# Editing a minibinder against a lactoylglutathione lyase

The starting design was a helical minibinder of 87 residues, set against a lactoylglutathione lyase from Bacteroidaceae. Every structure and binding outcome described here was computed, and nothing was measured in a laboratory.

The target, possibly one domain of a larger protein: MLNEILFHHVGYVVADIRLSAAQFAQLGYVAGEILYDEGLQVELCYLTKEGAPLVELVHQLQSGSLEASLLHANGVMPYHLAYEALGFDKACEELLAQGYERLFAPVQVGALQGIRICYFHHPDAGYIELIEKR

The starting binder: MEEAKELFEKMKDTEDPKKFVKYAKKFIEVMENEDLKDFSEEERKKIREALKNLKELVGSDEKPSFIRQSFLLSPHYWFLRQLFKRL

Predicted structure:
């Protein structure tokens, strides 16, 4: 049982961050700064609403990615749930023991002072992201 | 392709950035010697693009941790992962 994970965000694949953010604004969300990662060719934008989960809009500029493939097949949609894990290594091991497939070994994000992330997939749950919480 | 797949799995499963770069360099060498005849033209193009990206990263002055992060979170890694799952 994963006892020490905290829901962090719902990830959405989108075609145009500004257009999607405008639609979420009708639902009461406030858009943060659009973040761009040149190396990954991805735009990100976090949407907030008091009392609601954080929404992460993801616009991948390159074809061949998971995000671009999902967008092409289904249009704009939620595609992953992300959780912060206080016991990150234990949480990863528990997902593996439950049959999740790890997409890669954990990655340290330098801009976040070495905080690690890892993506997992299970056919009955879809994509789950774990974020190390200090 | 067996050796390439084995190296790709090592890249996927190591958390050590220096080992990642070591495996990545071997993976590039092995993949550059594959004839790729059993792949579609679109797949061959994407394979070459992924190898070019990885080659540029491992040949740069960047720290191993940045190289690993950049590749694993890229669409090129995702493409190769899907490719090797099929094989």
């Amino acid at each position: 049982m994963l006892n020490e994970i905290l829901f962090h965000h719902v990830g959405y694949v989108v075609a145009d961050i500004r257009l999607s953010a405008a639609q979420f604004a009708q639902l009461g969300y406030v858009a943060g700064e659009i973040l761009y990662d040149e190396g990954l060719q991805v735009e990100l934008c976090y949407l907030t609403k008091e009392g609601a989960p954080l929404v992460e809009l993801v616009h991948q500029l390159q074809s061949g990615s998971l995000e671009a493939s999902l967008l092409h097949a289904n249009g704009v949609m939620p595609y992953h749930l992300a959780y912060e894990a206080l016991g990150f290594d234990k949480a990863c091991e528990e997902l593996l023991a439950q049959g999740y497939e790890r997409l890669f070994a954990p990655v340290q994000v330098g801009a976040l002072q070495g905080i690690r992330i890892c993506y997992f997939h299970h056919p009955d749950a879809g994509y789950i992201e774990l974020i190390e919480k200090r | 392709m067996e050796e390439a797949k084995e190296l790709f799995e090592k890249m996927k499963d190591t958390e050590d950035p220096k080992k990642f770069v070591k495996y990545a360099k071997k993976f590039i060498e092995v993949m550059e010697n594959e004839d790729l005849k059993d792949f579609s033209e679109e797949e061959r193009k994407k394979i070459r693009e992924a190898l070019k990206n990885l080659k540029e990263l491992v040949g740069s002055d960047e720290k191993p941790s940045f190289i690993r992060q950049s590749f694993l979170l890229s669409p090129h890694y995702w493409f190769l992962r899907q490719l090797f799952k099929r094989l």

The binder sat mainly on the target's stretch from Glu101 to Val107. From the binder's fourth helix, Arg68, Gln69, Leu72 and Leu73 covered a hydrophobic patch around target Phe104 and Val107. From its fifth helix, Pro75 and Trp78 lay near target Ser65, Tyr77 met Leu103 and Phe104, and Arg81 and Lys85 paired with Glu101. Binder Lys12 and Asp13, in the first helix, and Glu15, in the following loop, reached target residues including Arg102, Ala105 and Arg116.

1. The first candidate carried Q69E, in the binder's fourth helix, where Gln69 had rested against target Val107. Predicted binding was much stronger, and this became the best design so far. Glu69 kept the Val107 contact, reached Val109 and formed a hydrogen bond to the backbone of Gly110. Glutamate is nearly the same shape as glutamine, but both of its terminal atoms accept hydrogen bonds, which probably suited an exposed backbone NH in this target loop.

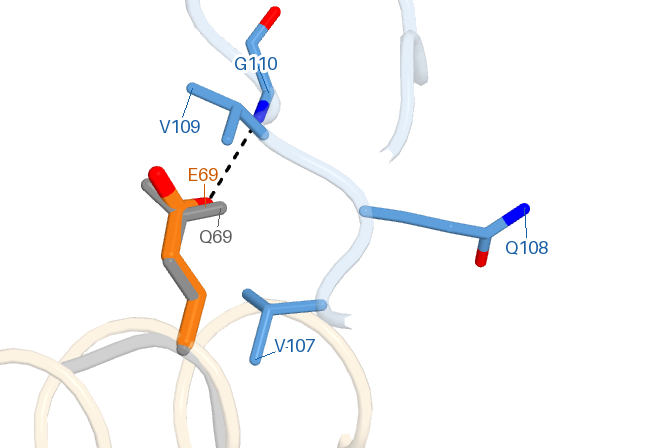
Q69E beside target Val107, Gln108, Val109 and Gly110, with the old side chain in gray, the new one in orange and the target's residues in blue. The close-ups each come from a single predicted structure, whose polar contacts are dashed; some don't hold up in repeat predictions, and the text doesn't count them.

2. L73V shortened a fourth-helix leucine that touched target Leu40 and Phe104. The edit was predicted to impair binding severely and was dropped. Val73 reached only Leu40. Elsewhere, binder Leu72 lost Val107, and Glu69 lost Val109 and Gly110. Binder Pro75 gained a contact with Ser63, but Glu15 and Glu69 ended up near the like charges of target Asp89 and Asp37, respectively. Such scattered changes suggest that the binder shifted once it lacked leucine's reach to Phe104.

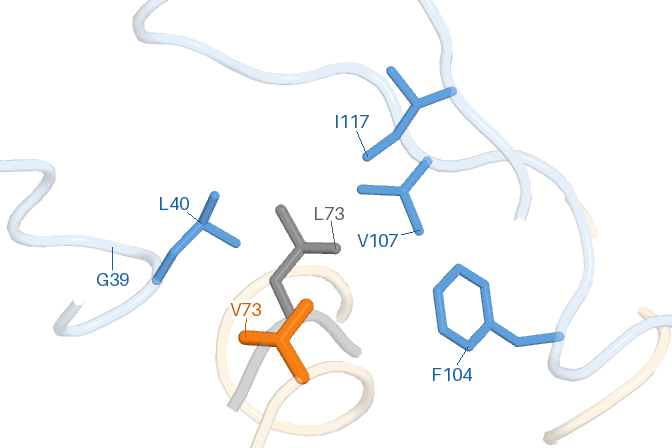
L73V with target Gly39, Leu40, Phe104, Val107 and Ile117.

3. E15F put an aromatic ring in the loop after the binder's first helix, where Glu15 lay against target Pro106 and formed a salt bridge with Arg116. The predicted effect was strongly negative, so Glu15 stayed. The complex could not be modelled with confidence, leaving no reliable contacts to interpret. A hydrophobic side chain may be unwelcome in this loop beside a charged target residue, though that is only a guess.

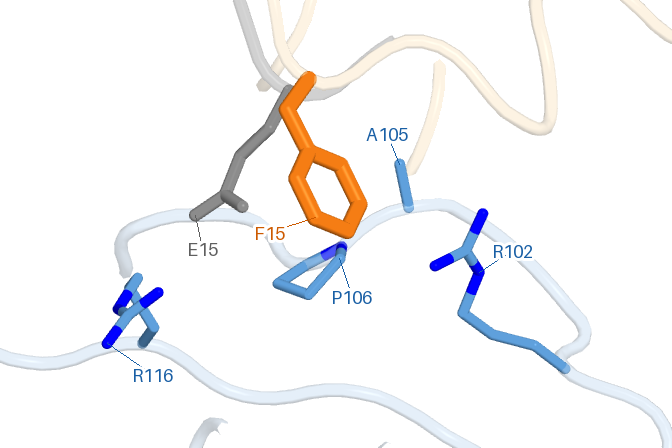
E15F near target Arg102, Ala105, Pro106 and Arg116.

4. E15T replaced the same glutamate, the partner of target Pro106 and Arg116, with a small polar residue. Predicted binding was about the same, and the edit was not adopted. Thr15 only grazed Ala105 and Pro106 and made no salt bridge. The pairing with Arg116 therefore appeared dispensable, and its loss alone could hardly explain the phenylalanine result. Exposed salt bridges often contribute little, because water already solvates both charges well.

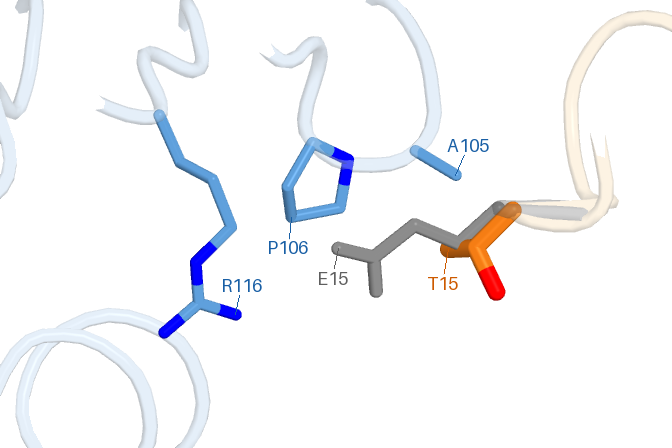
E15T near target Ala105, Pro106 and Arg116.

5. In the fourth helix, L72A trimmed a leucine that sat against both Phe104 and Val107 of the target. Predicted binding was far weaker, and the leucine was kept. Ala72 made only faint contact with either residue, and a hydrogen bond gained between binder Arg81 and the backbone of target Arg102 did not make up for it. Alanine suits a helix well, so the likely cost was the lost covering of hydrophobic surface.

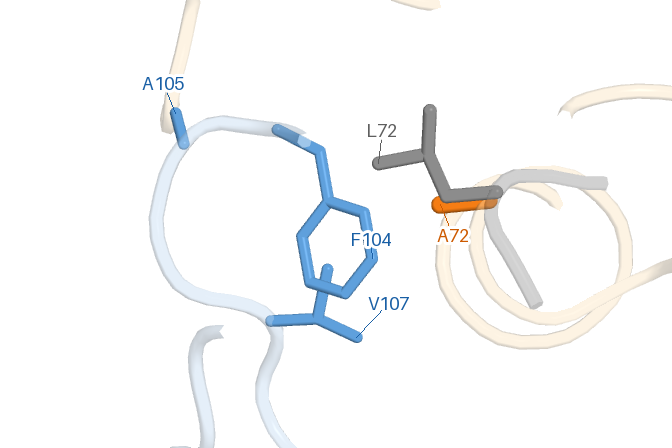
L72A with target Phe104, Ala105 and Val107.

6. R44I swapped a charged residue for a hydrophobic one in the binder's third helix, where Arg44 had no consistent contact with the target. The prediction was essentially unchanged, and the best design so far kept its arginine. Ile44 found no lasting partner on the target either. Even a drastic change in chemistry can apparently pass unnoticed when it lies away from the interface.

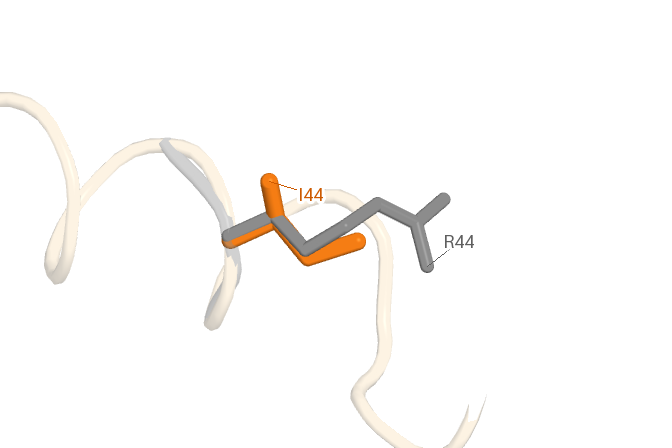
R44I on the binder, with no target residue near enough to be drawn.

7. P75L altered the start of the fifth helix, where Pro75 nestled against target Gln62 and Ser65. It was predicted to impair binding greatly and was set aside. Leu75 kept both contacts and added Gln60, so touching more of the target was no guarantee of a gain. The contacts did not explain the loss directly, but a bulky hydrophobic side chain may have fitted poorly against these polar residues.

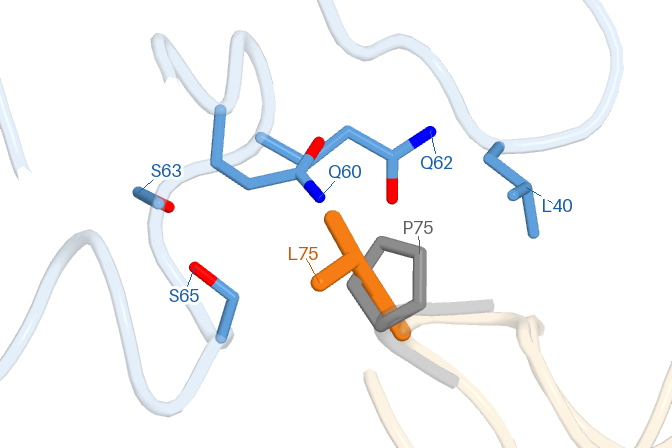
P75L among target Leu40, Gln60, Gln62, Ser63 and Ser65.

8. E15V returned to the binder's loop, putting valine in place of the glutamate that met target Pro106 and Arg116. The predicted effect was negative and large, and the edit was discarded. No trustworthy placement of the binder emerged. Valine is about the size of the tolerated threonine but has a methyl group in place of the hydroxyl. Together with the phenylalanine result, this suggested that polarity mattered more here than size or charge.

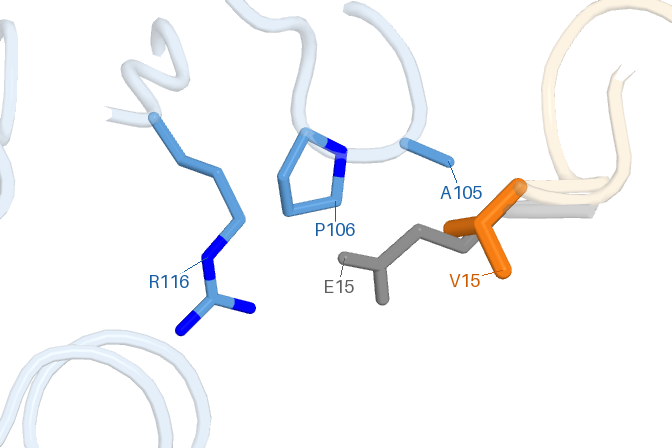
E15V near target Ala105, Pro106 and Arg116.

9. R81Y changed a fifth-helix arginine that formed a salt bridge with target Glu101, leaned on Leu103 and hydrogen-bonded to that leucine's backbone. The edit was predicted to improve binding, and it joined Q69E in the best design so far. Tyr81 gave up the salt bridge and the backbone bond, but it hydrogen-bonded to Glu101 and lay against both Glu101 and Leu103. Binder Lys85 also settled against Glu101. Tyrosine probably suited this mixed surface by offering a ring to the leucine and a hydroxyl to the glutamate.

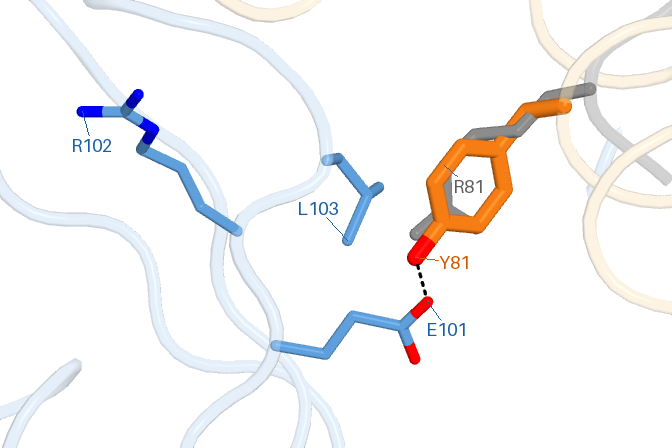
R81Y with target Glu101, Arg102 and Leu103.

10. In the first helix, K12V replaced a lysine that lay along target Leu103 and shared a backbone-to-backbone hydrogen bond with Ala105. Predicted binding was weaker, so Lys12 remained. Val12 preserved the backbone bond but touched Phe104 instead of Leu103. Lysine's long carbon chain may have covered Leu103 in a way that valine could not, and valine's branching close to the backbone is also less comfortable in a helix.

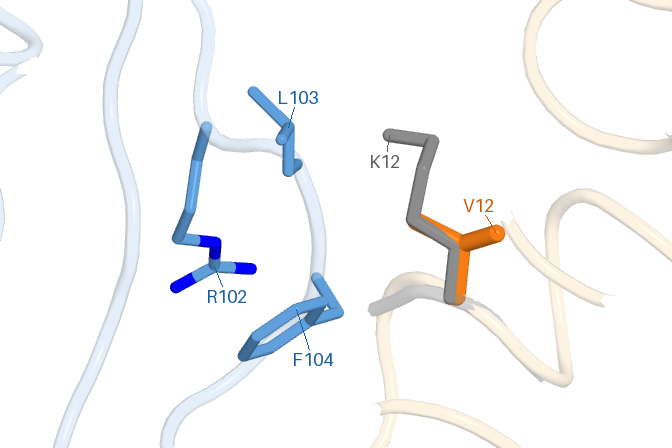
K12V with target Arg102, Leu103 and Phe104.

11. W78Y exchanged one aromatic residue for another in the fifth helix, where Trp78 spanned target Ser65, Leu66, Leu103 and Tyr127. The predicted effect was roughly neutral, and the tryptophan was retained. Tyr78 still met Ser65 and Leu66, lost Leu103, and engaged Tyr127 through a hydrogen bond. The new polar interaction plausibly offset the packing that the smaller ring gave up.

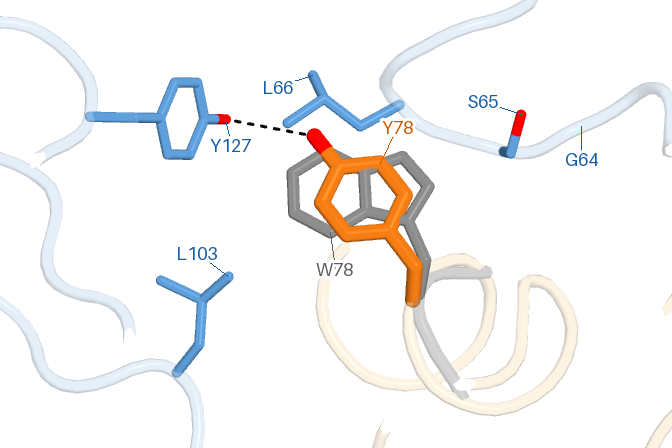
W78Y among target Gly64, Ser65, Leu66, Leu103 and Tyr127.

12. H76Y enlarged a fifth-helix histidine that only brushed target Gln62. Predicted binding hardly moved, and the edit was not carried forward. Tyr76 had the same glancing contact with Gln62. The position seemed to lie at the rim of the interface, where a larger ring found nothing more to rest on.

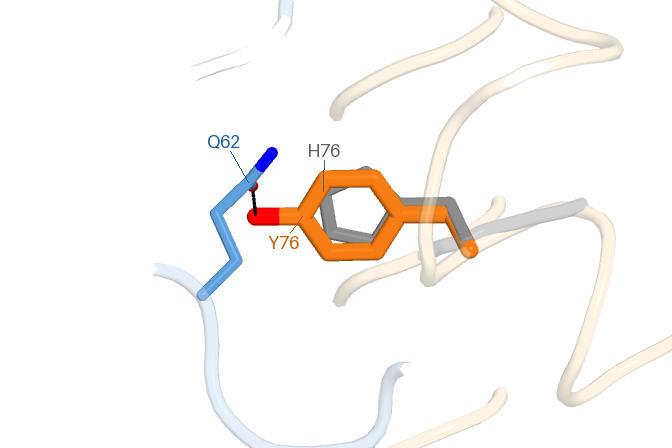
H76Y beside target Gln62.

13. P75L was tried again, now in the design containing Tyr81, where Pro75 still touched target Gln62 and Ser65. Predicted binding was once more much weaker, and the proline stayed. Leu75 held both contacts, while binder Leu73 lost its contact with target Leu40. The extra bulk may have nudged the neighboring helix out of place. A similar result in both backgrounds made a poor fit for leucine more convincing.

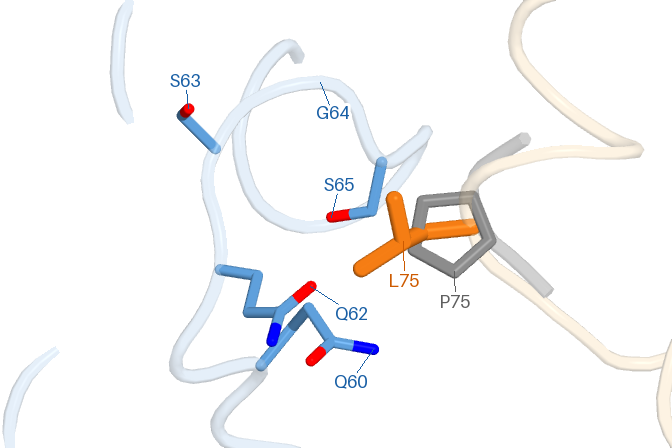
P75L among target Gln60, Gln62, Ser63, Gly64 and Ser65.

14. D13Y replaced the first-helix aspartate that formed a salt bridge with target Arg102. This candidate was predicted to impair binding and went no further. Tyr13 lay against Arg102, but the pairing of charges was gone. Aromatic rings can interact well with arginine, yet here the carboxylate seemed the better partner. Unlike the salt bridge at binder position 15, this one may have been making a useful contribution.

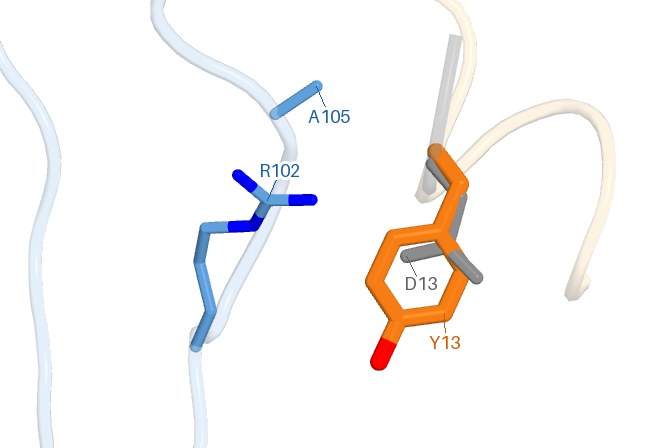
D13Y with target Arg102 and Ala105.

15. L72M put a flexible, unbranched side chain in place of the fourth-helix leucine on target Phe104 and Val107. Predicted binding stayed about level, so Leu72 was left in place. Met72 kept both contacts, and binder Leu73 picked up Val107. Read alongside the alanine candidate, this suggested that the patch needed enough hydrophobic bulk but allowed some freedom in its shape.

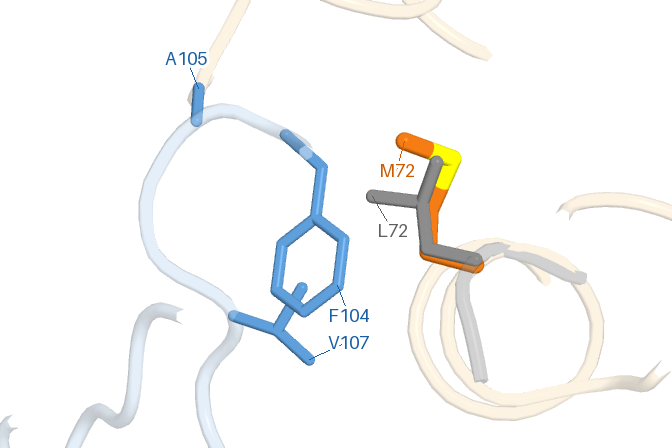
L72M with target Phe104, Ala105 and Val107.

16. L72K placed lysine at the same position, where leucine covered target Phe104 and Val107. The predicted effect was sharply negative, and the edit was not kept. The modelled complex was too uncertain for its contacts to be read. Lysine is similar in length to the tolerated methionine, so its charge was the likely problem: burying an ammonium group against hydrophobic residues strips away water and offers nothing in return.

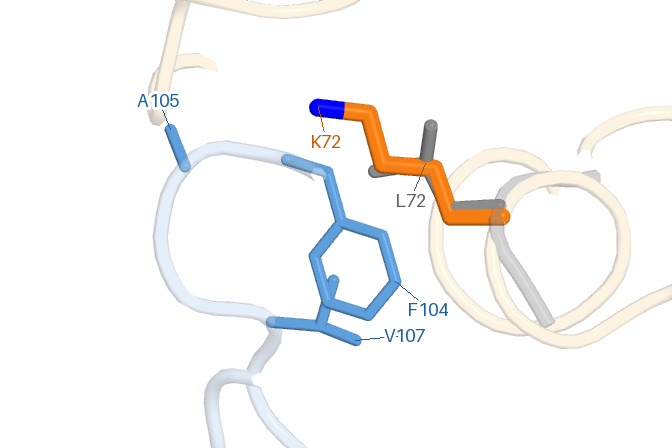
L72K with target Phe104, Ala105 and Val107.

17. E69Q restored the original glutamine in the fourth helix, where Glu69 touched target Val107 and Val109 and hydrogen-bonded to the Gly110 backbone. Reversing the earlier edit was predicted to impair binding, so the glutamate stayed. Gln69 touched only Val107, just as it had at the start. The contacts with Val109 and Gly110 came and went with the glutamate, supporting the idea that they underlay its advantage.

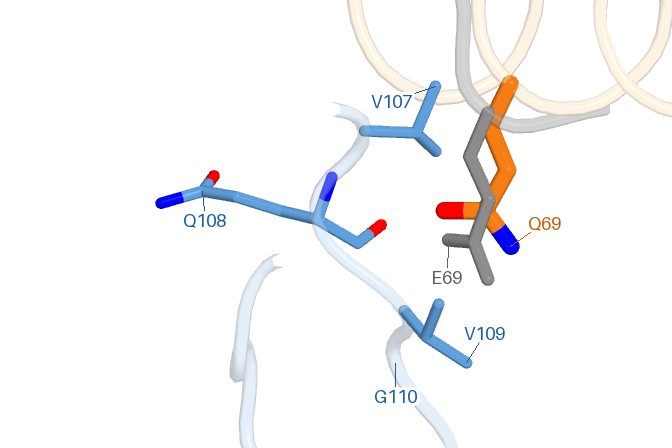
E69Q beside target Val107, Gln108, Val109 and Gly110.

18. P75A put alanine at the start of the fifth helix, replacing the proline against target Gln62 and Ser65. Predicted binding was stronger, and this candidate became the best design so far. Ala75 touched the same residues, so its contacts alone did not account for the gain. Given leucine's poor showing, the position probably favored a small side chain, and removing the proline ring may have let the backbone settle more easily.

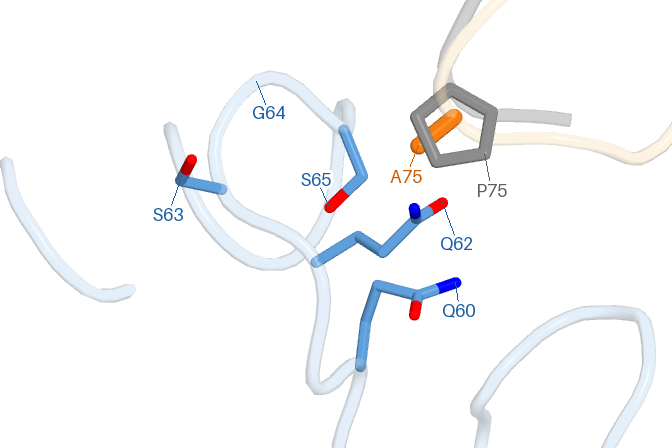
P75A among target Gln60, Gln62, Ser63, Gly64 and Ser65.

The best design overall carried Q69E, R81Y and P75A. Its predicted binding was much stronger than that of the starting design, and its interface was modelled with confidence. In that model, binder His76 also formed a hydrogen bond to target Gln62.

The final binder: MEEAKELFEKMKDTEDPKKFVKYAKKFIEVMENEDLKDFSEEERKKIREALKNLKELVGSDEKPSFIRESFLLSAHYWFLYQLFKRL

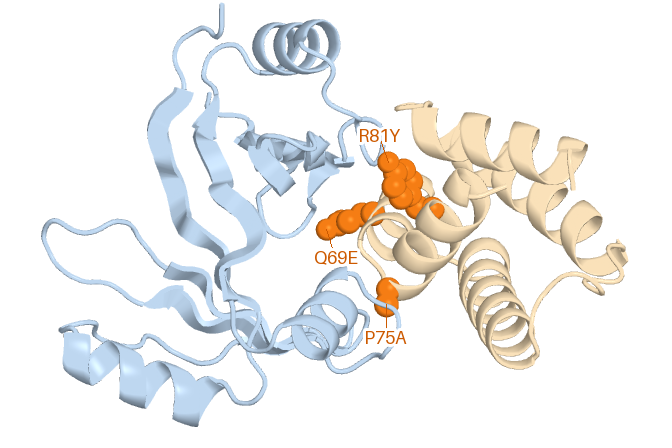
The whole final complex, with the target in pale blue, the binder in pale orange and the side chains that differ from the start as orange spheres.

Against this target, the predictions favored a hydrophobic center with well-matched polar contacts around it. Target Phe104 and Val107 called for leucine or methionine at binder position 72, with leucine at 73 bridging Phe104 and Leu40. Around that center, the preferred residues were glutamate at 69 for the Gly110 backbone, tyrosine at 81 for Glu101 and Leu103, aspartate at 13 for Arg102, and lysine at 12 along Leu103. Alanine did best at 75, beside Gln62 and Ser65. Either tryptophan or tyrosine served at 78, and either glutamate or threonine at 15. Binder Arg68, Tyr77 and Lys85 also held contacts in both the starting and final models, but were never varied.

The predictions disfavored smaller side chains at 72 or 73, a positive charge at 72, leucine's bulk at 75, hydrophobic residues at 15, valine at 12 and tyrosine at 13. The edits tried at 44 and 76, away from the interface or at its rim, made little predicted difference.